# Substitutions along a minibinder's interface with a cytoplasmic protein

The starting design was a 94-residue minibinder that lay with helices 3 and 4 against its target, a cytoplasmic protein or possibly one domain of it.

Target sequence: MKKKIAIFTFNGELMCFAHALLNAIDLHEKGHEVKLIIEGSSTQLLPQLHNPDKPFSKQYQKCRDLDLLDGICKACANKMGTLEFAQEHDLPVIGNMSGHPAMEDYIADGYEIISM

Starting design: SEELERLLREVDNAKSLEEADRVFERFVRYIKEKLERGEEGVRDRVLKAIREFMRRAWRFYRKRGVDDGEKIRLYREKKRRVREIVRKYREARQ

Structure prediction before any mutation:
């Protein structure tokens, strides 16, 4: 049964974040509808993820090419110092729930939430 | 493709929200036609085209100074619509 899955990443540890990328790709390849929302301290990872010489940059770029990246938390990116970076790269910076992406927007659209 | 590149330039350079919406409708037609041909790897190529187009649309809304709430609504409405086309294509082939 194909599912709709929204993965919210909070943990800023690269190895933790990498598992979100790997599972997003795997779920997509298995036919699920997948969205990736970068939240919390994981918003600090954006510059290194955009650097092709850094670990997991290729997996991150694949998630982008598959149109899985659906939001960057505005308030969290601001706190972590990466908001301007996200805006300069035209990433979808979302803050419609008190400066954060609302999980309810995805729940109402039939997504199951996975928090990583 | 030449048509995709033209669509990307047109949304980026649109003079109004109405013009950007017209470009979006042509983009919808473009991806439907690509999916109907059913060539190997077309799903992933269409997803990449969607990402490229939606990134340009997001940039257009931002540079035009569209209110943050309205920008998110427009982006998500269009994103939902094009992703549903891809999902229906996959269901029809399953």
């Amino acid at each position: 049964m194909k599912k709709k899955i929204a993965i919210f990443t909070f943990n800023g540890e690269l190895m933790c974040f990498a598992h979100a990328l790997l599972n997003a790709i795997d779920l997509h390849e298995k036919g699920h509808e997948v969205k990736l929302i970068i939240e919390g301290s994981s918003t600090q990872l954006l510059p290194q993820l955009h650097n092709p010489d850094k670990p997991f940059s290729k997996q991150y770029q694949k998630c982008r090419d598959l149109d899985l990246l659906d939001g960057i938390c505005k308030a969290c990116a601001n706190k972590m110092g990466t908001l301007e970076f996200a805006q300069e790269h035209d990433l979808p910076v979302i803050g419609n729930m008190s400066g954060h992406p609302a999980m309810e927007d995805y729940i109402a659209d039939g997504y199951e939430i996975i928090s990583m | 493709s030449e048509e995709l590149e033209r669509l990307l330039r047109e949304v980026d350079n649109a003079k109004s929200l109405e013009e950007a919406d017209r470009v979006f409708e042509r983009f919808v037609r473009y991806i439907k036609e690509k999916l109907e041909r059913g060539e190997e790897g077309v799903r992933d190529r269409v997803l990449k085209a969607i990402r490229e187009f939606m990134r340009r649309a997001w940039r257009f809304y931002r540079k035009r100074g569209v209110d943050d709430g309205e920008k998110i609504r427009l982006y998500r409405e269009k994103k939902r619509r094009v992703r549903e086309i891809v999902r229906k294509y996959r269901e029809a082939r399953q």

Helix 3 ran past target residues Arg64 to Asp67 and on to Asp90. Helix 4 covered the target loop from Pro92 to Asn96 and faced several target carboxylates. All structures and changes in binding were computed predictions, and none was checked by experiment.

Each trial altered the reference, meaning the best design up to that point. Substitutions always refer to binder positions.

## Helix 4 and the target's loops

In trial 1, Asp68Glu/Tyr75Arg improved predicted binding. Binder Tyr75 had only rested against target Pro92. Arginine kept that contact and added a salt bridge to target Asp70 and a hydrogen bond to its backbone. Position 68 traded a salt bridge with target Lys74 for packing and a backbone hydrogen bond at target Gly95. This trial alone could not divide the credit, and both substitutions entered the reference.

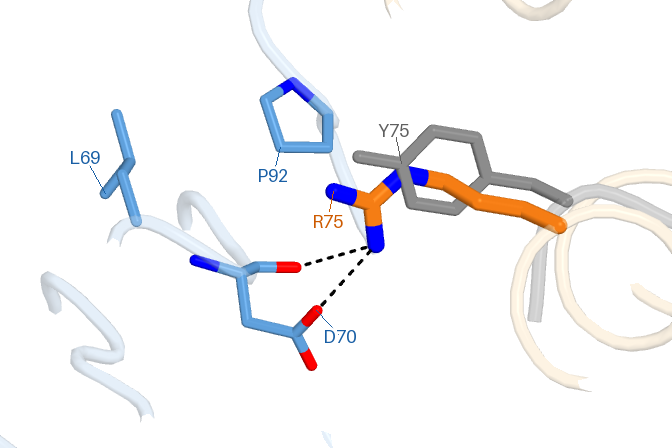
Tyr75Arg beside target Leu69, Asp70 and Pro92, with the old side chain in gray, the new one in orange and target residues in blue. Each close-up shows one of several predicted models, with close polar atoms joined by dashes; the discussion ignores those that don't recur across predictions.

In trial 2, Arg76Lys made the modelled binder far less sticky toward the target. The arginine had packed against target Asp105 and Tyr106, forming a salt bridge with the first and a hydrogen bond with the second. The variant could not be placed reliably and was dropped. Since lysine kept the charge, arginine's reach and broad hydrogen-bonding group probably mattered.

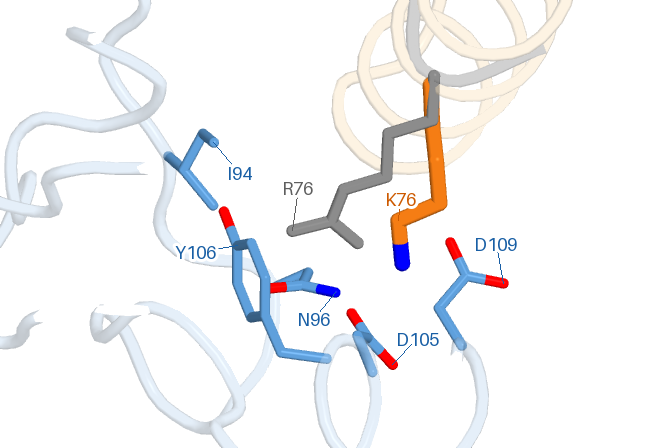
Arg76Lys, overlaid on the reference's pose, near target Asp105, Tyr106 and Asp109.

In trial 3, the binder bearing Arg90Asp was predicted to perform like the reference. Packing against target Gly31 disappeared with nothing lasting in its place, which suggested that this contact contributed little. The reference kept Arg90.

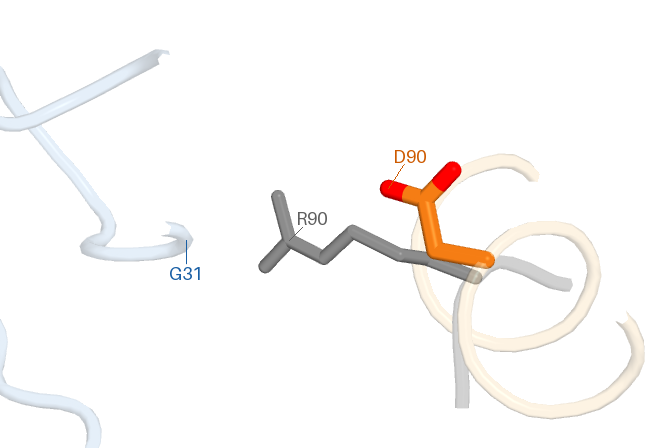
Arg90Asp next to target Gly31.

Trial 4 tested Arg83His, and the computed verdict was beneficial. Arginine had formed a salt bridge with target Asp67 and a hydrogen bond to its backbone. Histidine hydrogen-bonded to the same residue and also lay against it, so a compact polar ring may have fitted better than a long charged chain. His83 was carried forward.

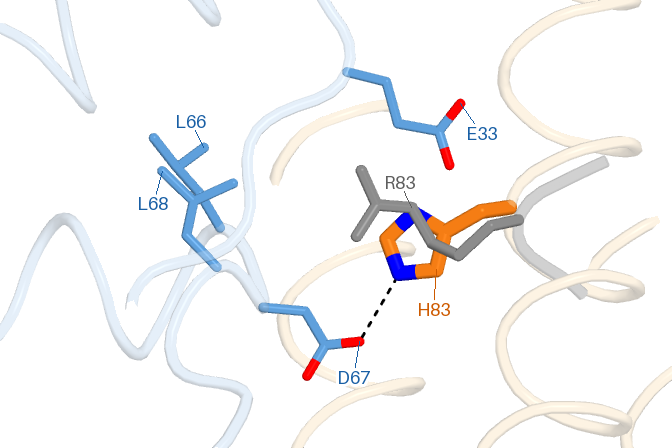
Arg83His among target Glu33, Leu66, Asp67 and Leu68.

With Arg75Lys in trial 5, predicted association was strongly disfavored relative to the reference. Besides its salt bridge and packing, the arginine had bonded to the backbones of target Leu69 and Asp70. No dependable arrangement emerged for the variant, but lysine's single amine plausibly could not span that network. The reference retained Arg75.

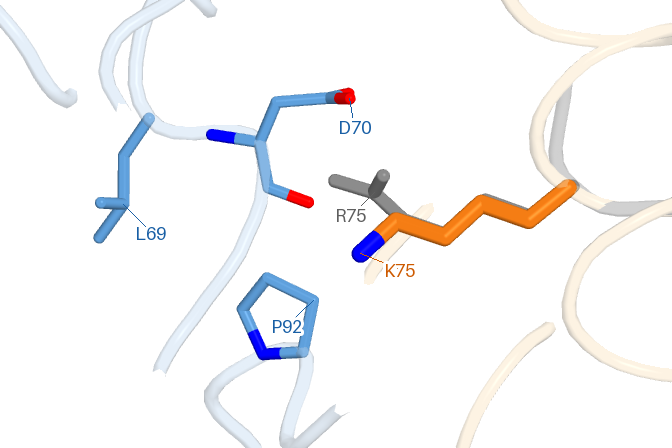
Arg75Lys with target Leu69, Asp70 and Pro92.

## The edge of the interface

In trial 6, Arg87Thr left predicted binding essentially unaffected. Arginine had paired with target Glu33 while pressing against the like-charged target Lys2, whereas threonine only grazed Lys2. Losing an attraction and a repulsion together may have balanced out. The substitution was not kept.

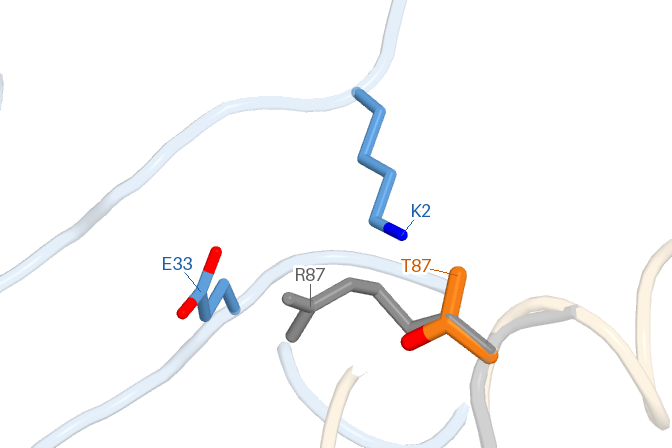
Arg87Thr near target Lys2 and Glu33.

In trial 7, Asp44Ser rendered the modelled binder about as sticky as before. Aspartate had merely brushed target Asp65 and Leu66, and serine made no consistent contact, so there was apparently little to lose. The reference stayed as it was.

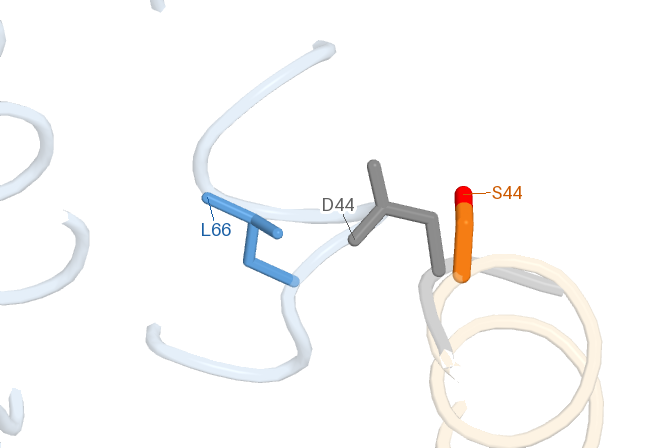
Asp44Ser beside target Leu66.

## Across both contact helices

In trial 8, the binder bearing Ile72Ser/Arg75Trp was predicted to underperform the reference by a wide margin. Isoleucine had packed against target Ile94 and Asn96, while serine scarcely reached Ile94. Tryptophan still met target Pro92 but lacked arginine's polar bonds to target Leu69 and Asp70. Binder Glu68 also lost hold of target Gly95, and new hydrogen bonds to target His28 and His32 evidently did not compensate. Either substitution could have been responsible, and neither was kept.

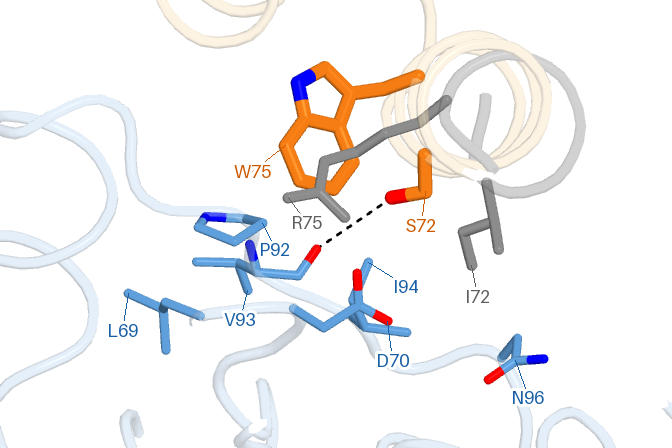
Ile72Ser/Arg75Trp facing target Leu69, Asp70, Pro92, Ile94 and Asn96.

Trial 9 tested Leu47Tyr/Arg62Tyr, and the computed verdict was strongly detrimental. On helix 3, Tyr47 preserved leucine's contact with target Leu66 and added target His28. Position 62 gave up its packing and backbone hydrogen bond at target Gln87. That loss or the extra bulk at position 47 might have explained the drop, but the two were not separated. The pair was discarded.

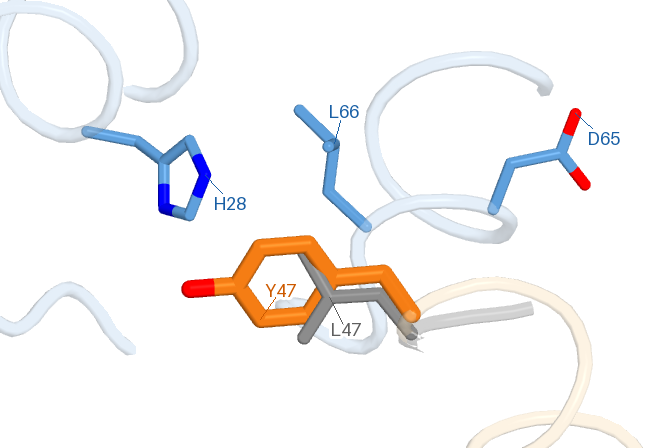
Leu47Tyr near target His28, Asp65 and Leu66.

For the binder carrying Glu68Asp in trial 10, predicted association was on par with the reference. This reversal on helix 4 restored the salt bridge with target Lys74 at the expense of the contacts with target Gly95. The two acids seemed interchangeable, pointing to Tyr75Arg as the likely source of the gain in trial 1. The reference kept Glu68.

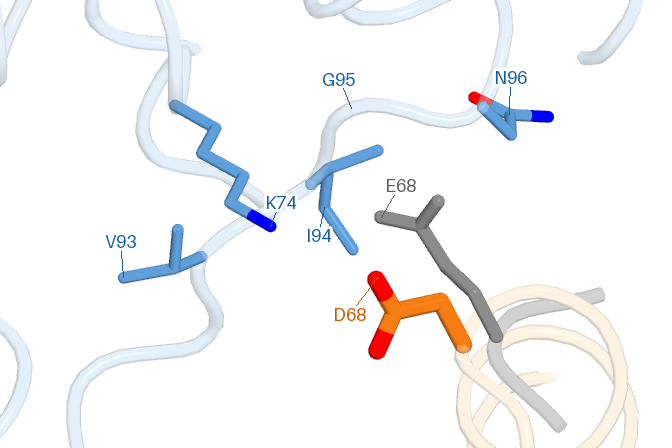
Glu68Asp with target Lys74 and the loop around Gly95.

In trial 11, Leu47Met/Ile72Asn caused predicted binding to suffer greatly. The original side chains had packed against target Leu66 and against target Ile94 and Asn96, respectively. The variant's placement was too uncertain for contacts to explain the result, and it was dropped. Both polar replacements of binder Ile72 had accompanied large losses, hinting at a need for hydrophobic packing, though neither was tested alone.

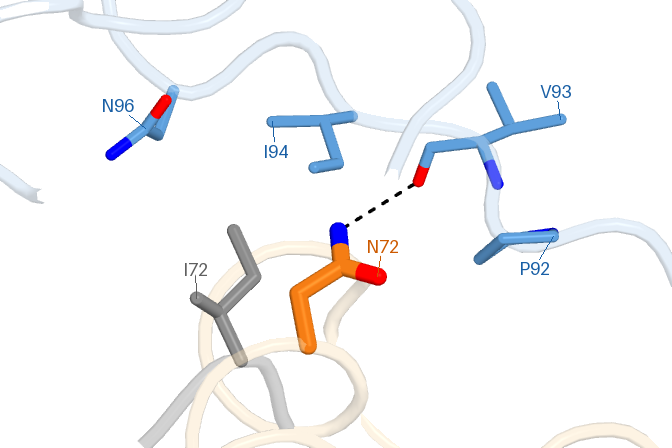
Ile72Asn beside target Pro92, Val93, Ile94 and Asn96.

In trial 12, Lys48Ser/His83Asn made the modelled binder less sticky. Position 48 on helix 3 retained its main-chain hydrogen bond with target Asp65 but no longer packed there. Asparagine replaced histidine's hydrogen bond and packing at target Asp67 with glancing contacts to target Glu33, Lys35, Asp67 and Tyr111. A looser fit at either site may have been the cause. Neither substitution was adopted.

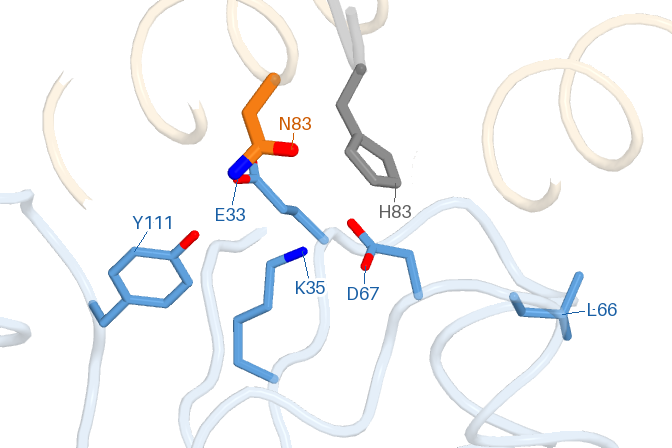
His83Asn among target Glu33, Lys35, Asp67 and Tyr111.

## The target helices around Arg64 and Asp105

In trial 13, the binder bearing Arg51His was predicted to outperform the reference. This helix 3 arginine had formed a salt bridge with target Asp65 but sat close to the positive target Arg64. Histidine lost the bridge, kept the packing against target Arg64 and Asp67, and hydrogen-bonded to the Arg64 backbone. Binder Arg55 also gained a bond to the backbone of target His89. Reduced repulsion and the added bonds probably outweighed the loss, and His51 joined the reference.

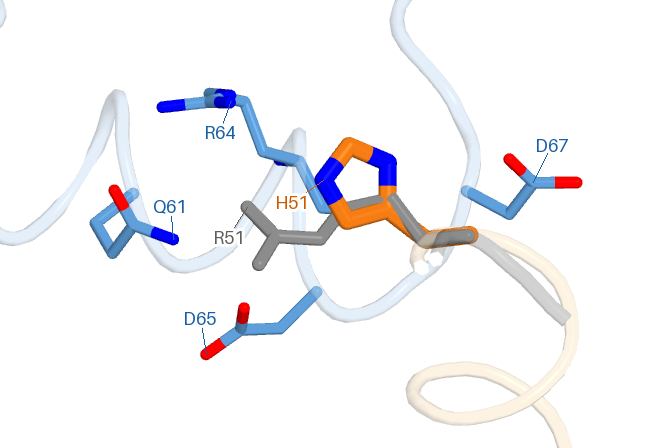
Arg51His with target Gln61, Arg64, Asp65 and Asp67.

Trial 14 tested Arg80Ala, which was computed to be inconsequential. Alanine removed a salt bridge from helix 4 to target Asp109, while binder Arg75 picked up packing against target Asp70. The bridge appeared dispensable, but the reference was left unchanged.

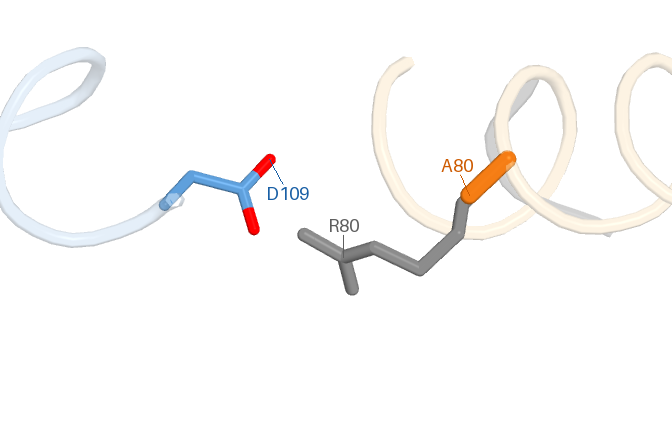
Arg80Ala opposite target Asp109.

With Arg76Leu in trial 15, predicted association was heavily disfavored. Leucine only skimmed target Asp70 and Asp105, and could supply neither the salt bridge to Asp105 nor the hydrogen bond to target Tyr106. Together with the lysine result, this suggested that neither hydrophobic bulk nor charge alone sufficed. Arg76 stayed in the reference.

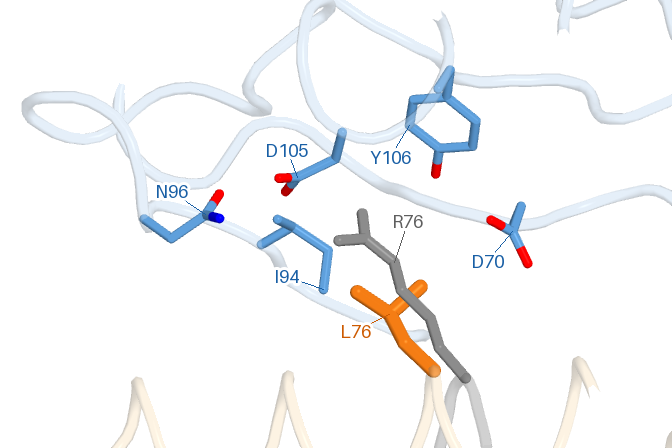
Arg76Leu near target Asp70, Asp105 and Tyr106.

In trial 16, Lys48Arg left predicted binding about the same. Arginine preserved the main-chain hydrogen bond and packing at target Asp65 and added a salt bridge there, while binder Arg87 lost its bridge to target Glu33. With no evident net benefit, the substitution was not kept.

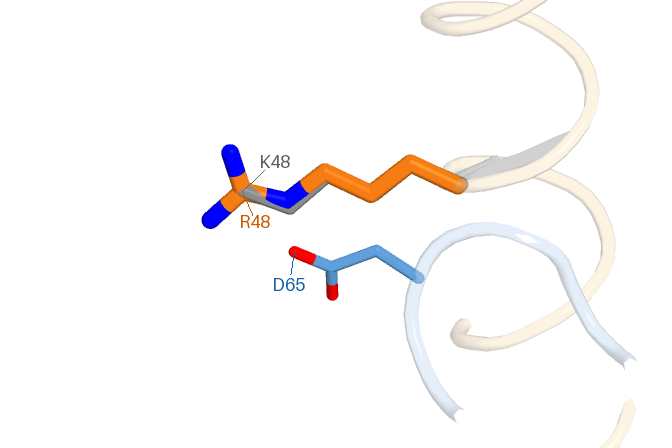
Lys48Arg beside target Asp65.

## The whole interface

The best design was the one from trial 13, which carried Arg51His/Asp68Glu/Tyr75Arg/Arg83His. It was predicted to bind far better than the start, with a confidently modelled interface.

Final design: SEELERLLREVDNAKSLEEADRVFERFVRYIKEKLERGEEGVRDRVLKAIHEFMRRAWRFYRKRGVDEGEKIRLRREKKRRVHEIVRKYREARQ

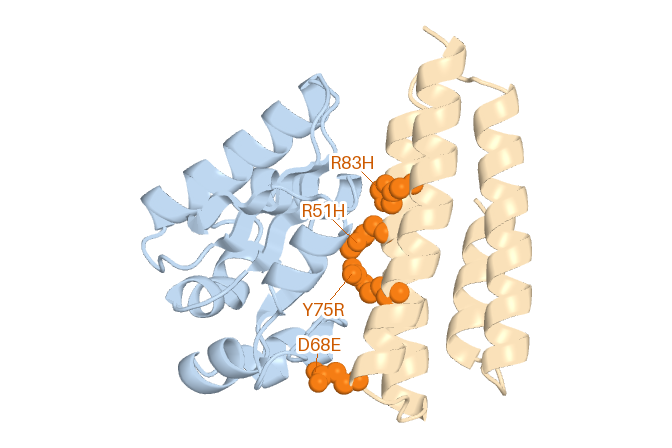
The final complex, with the target in pale blue, the binder in pale orange and side chains that differ from the start as orange spheres.

The predictions favored arginine at binder positions 75 and 76, where it combined salt bridges to target Asp70 and Asp105 with neighboring hydrogen bonds. They preferred histidine to arginine at position 51, beside target Arg64, and at position 83, against target Asp67. Less certainly, since the evidence came from paired substitutions, they favored aliphatic packing by binder Leu47 and Ile72. Positions 44, 68, 80, 87 and 90 tolerated the replacements tried, and position 48 accepted either lysine or arginine. The clearest choices to avoid were lysine at 75 or 76 and leucine at 76, with polar side chains at 72 also suspect.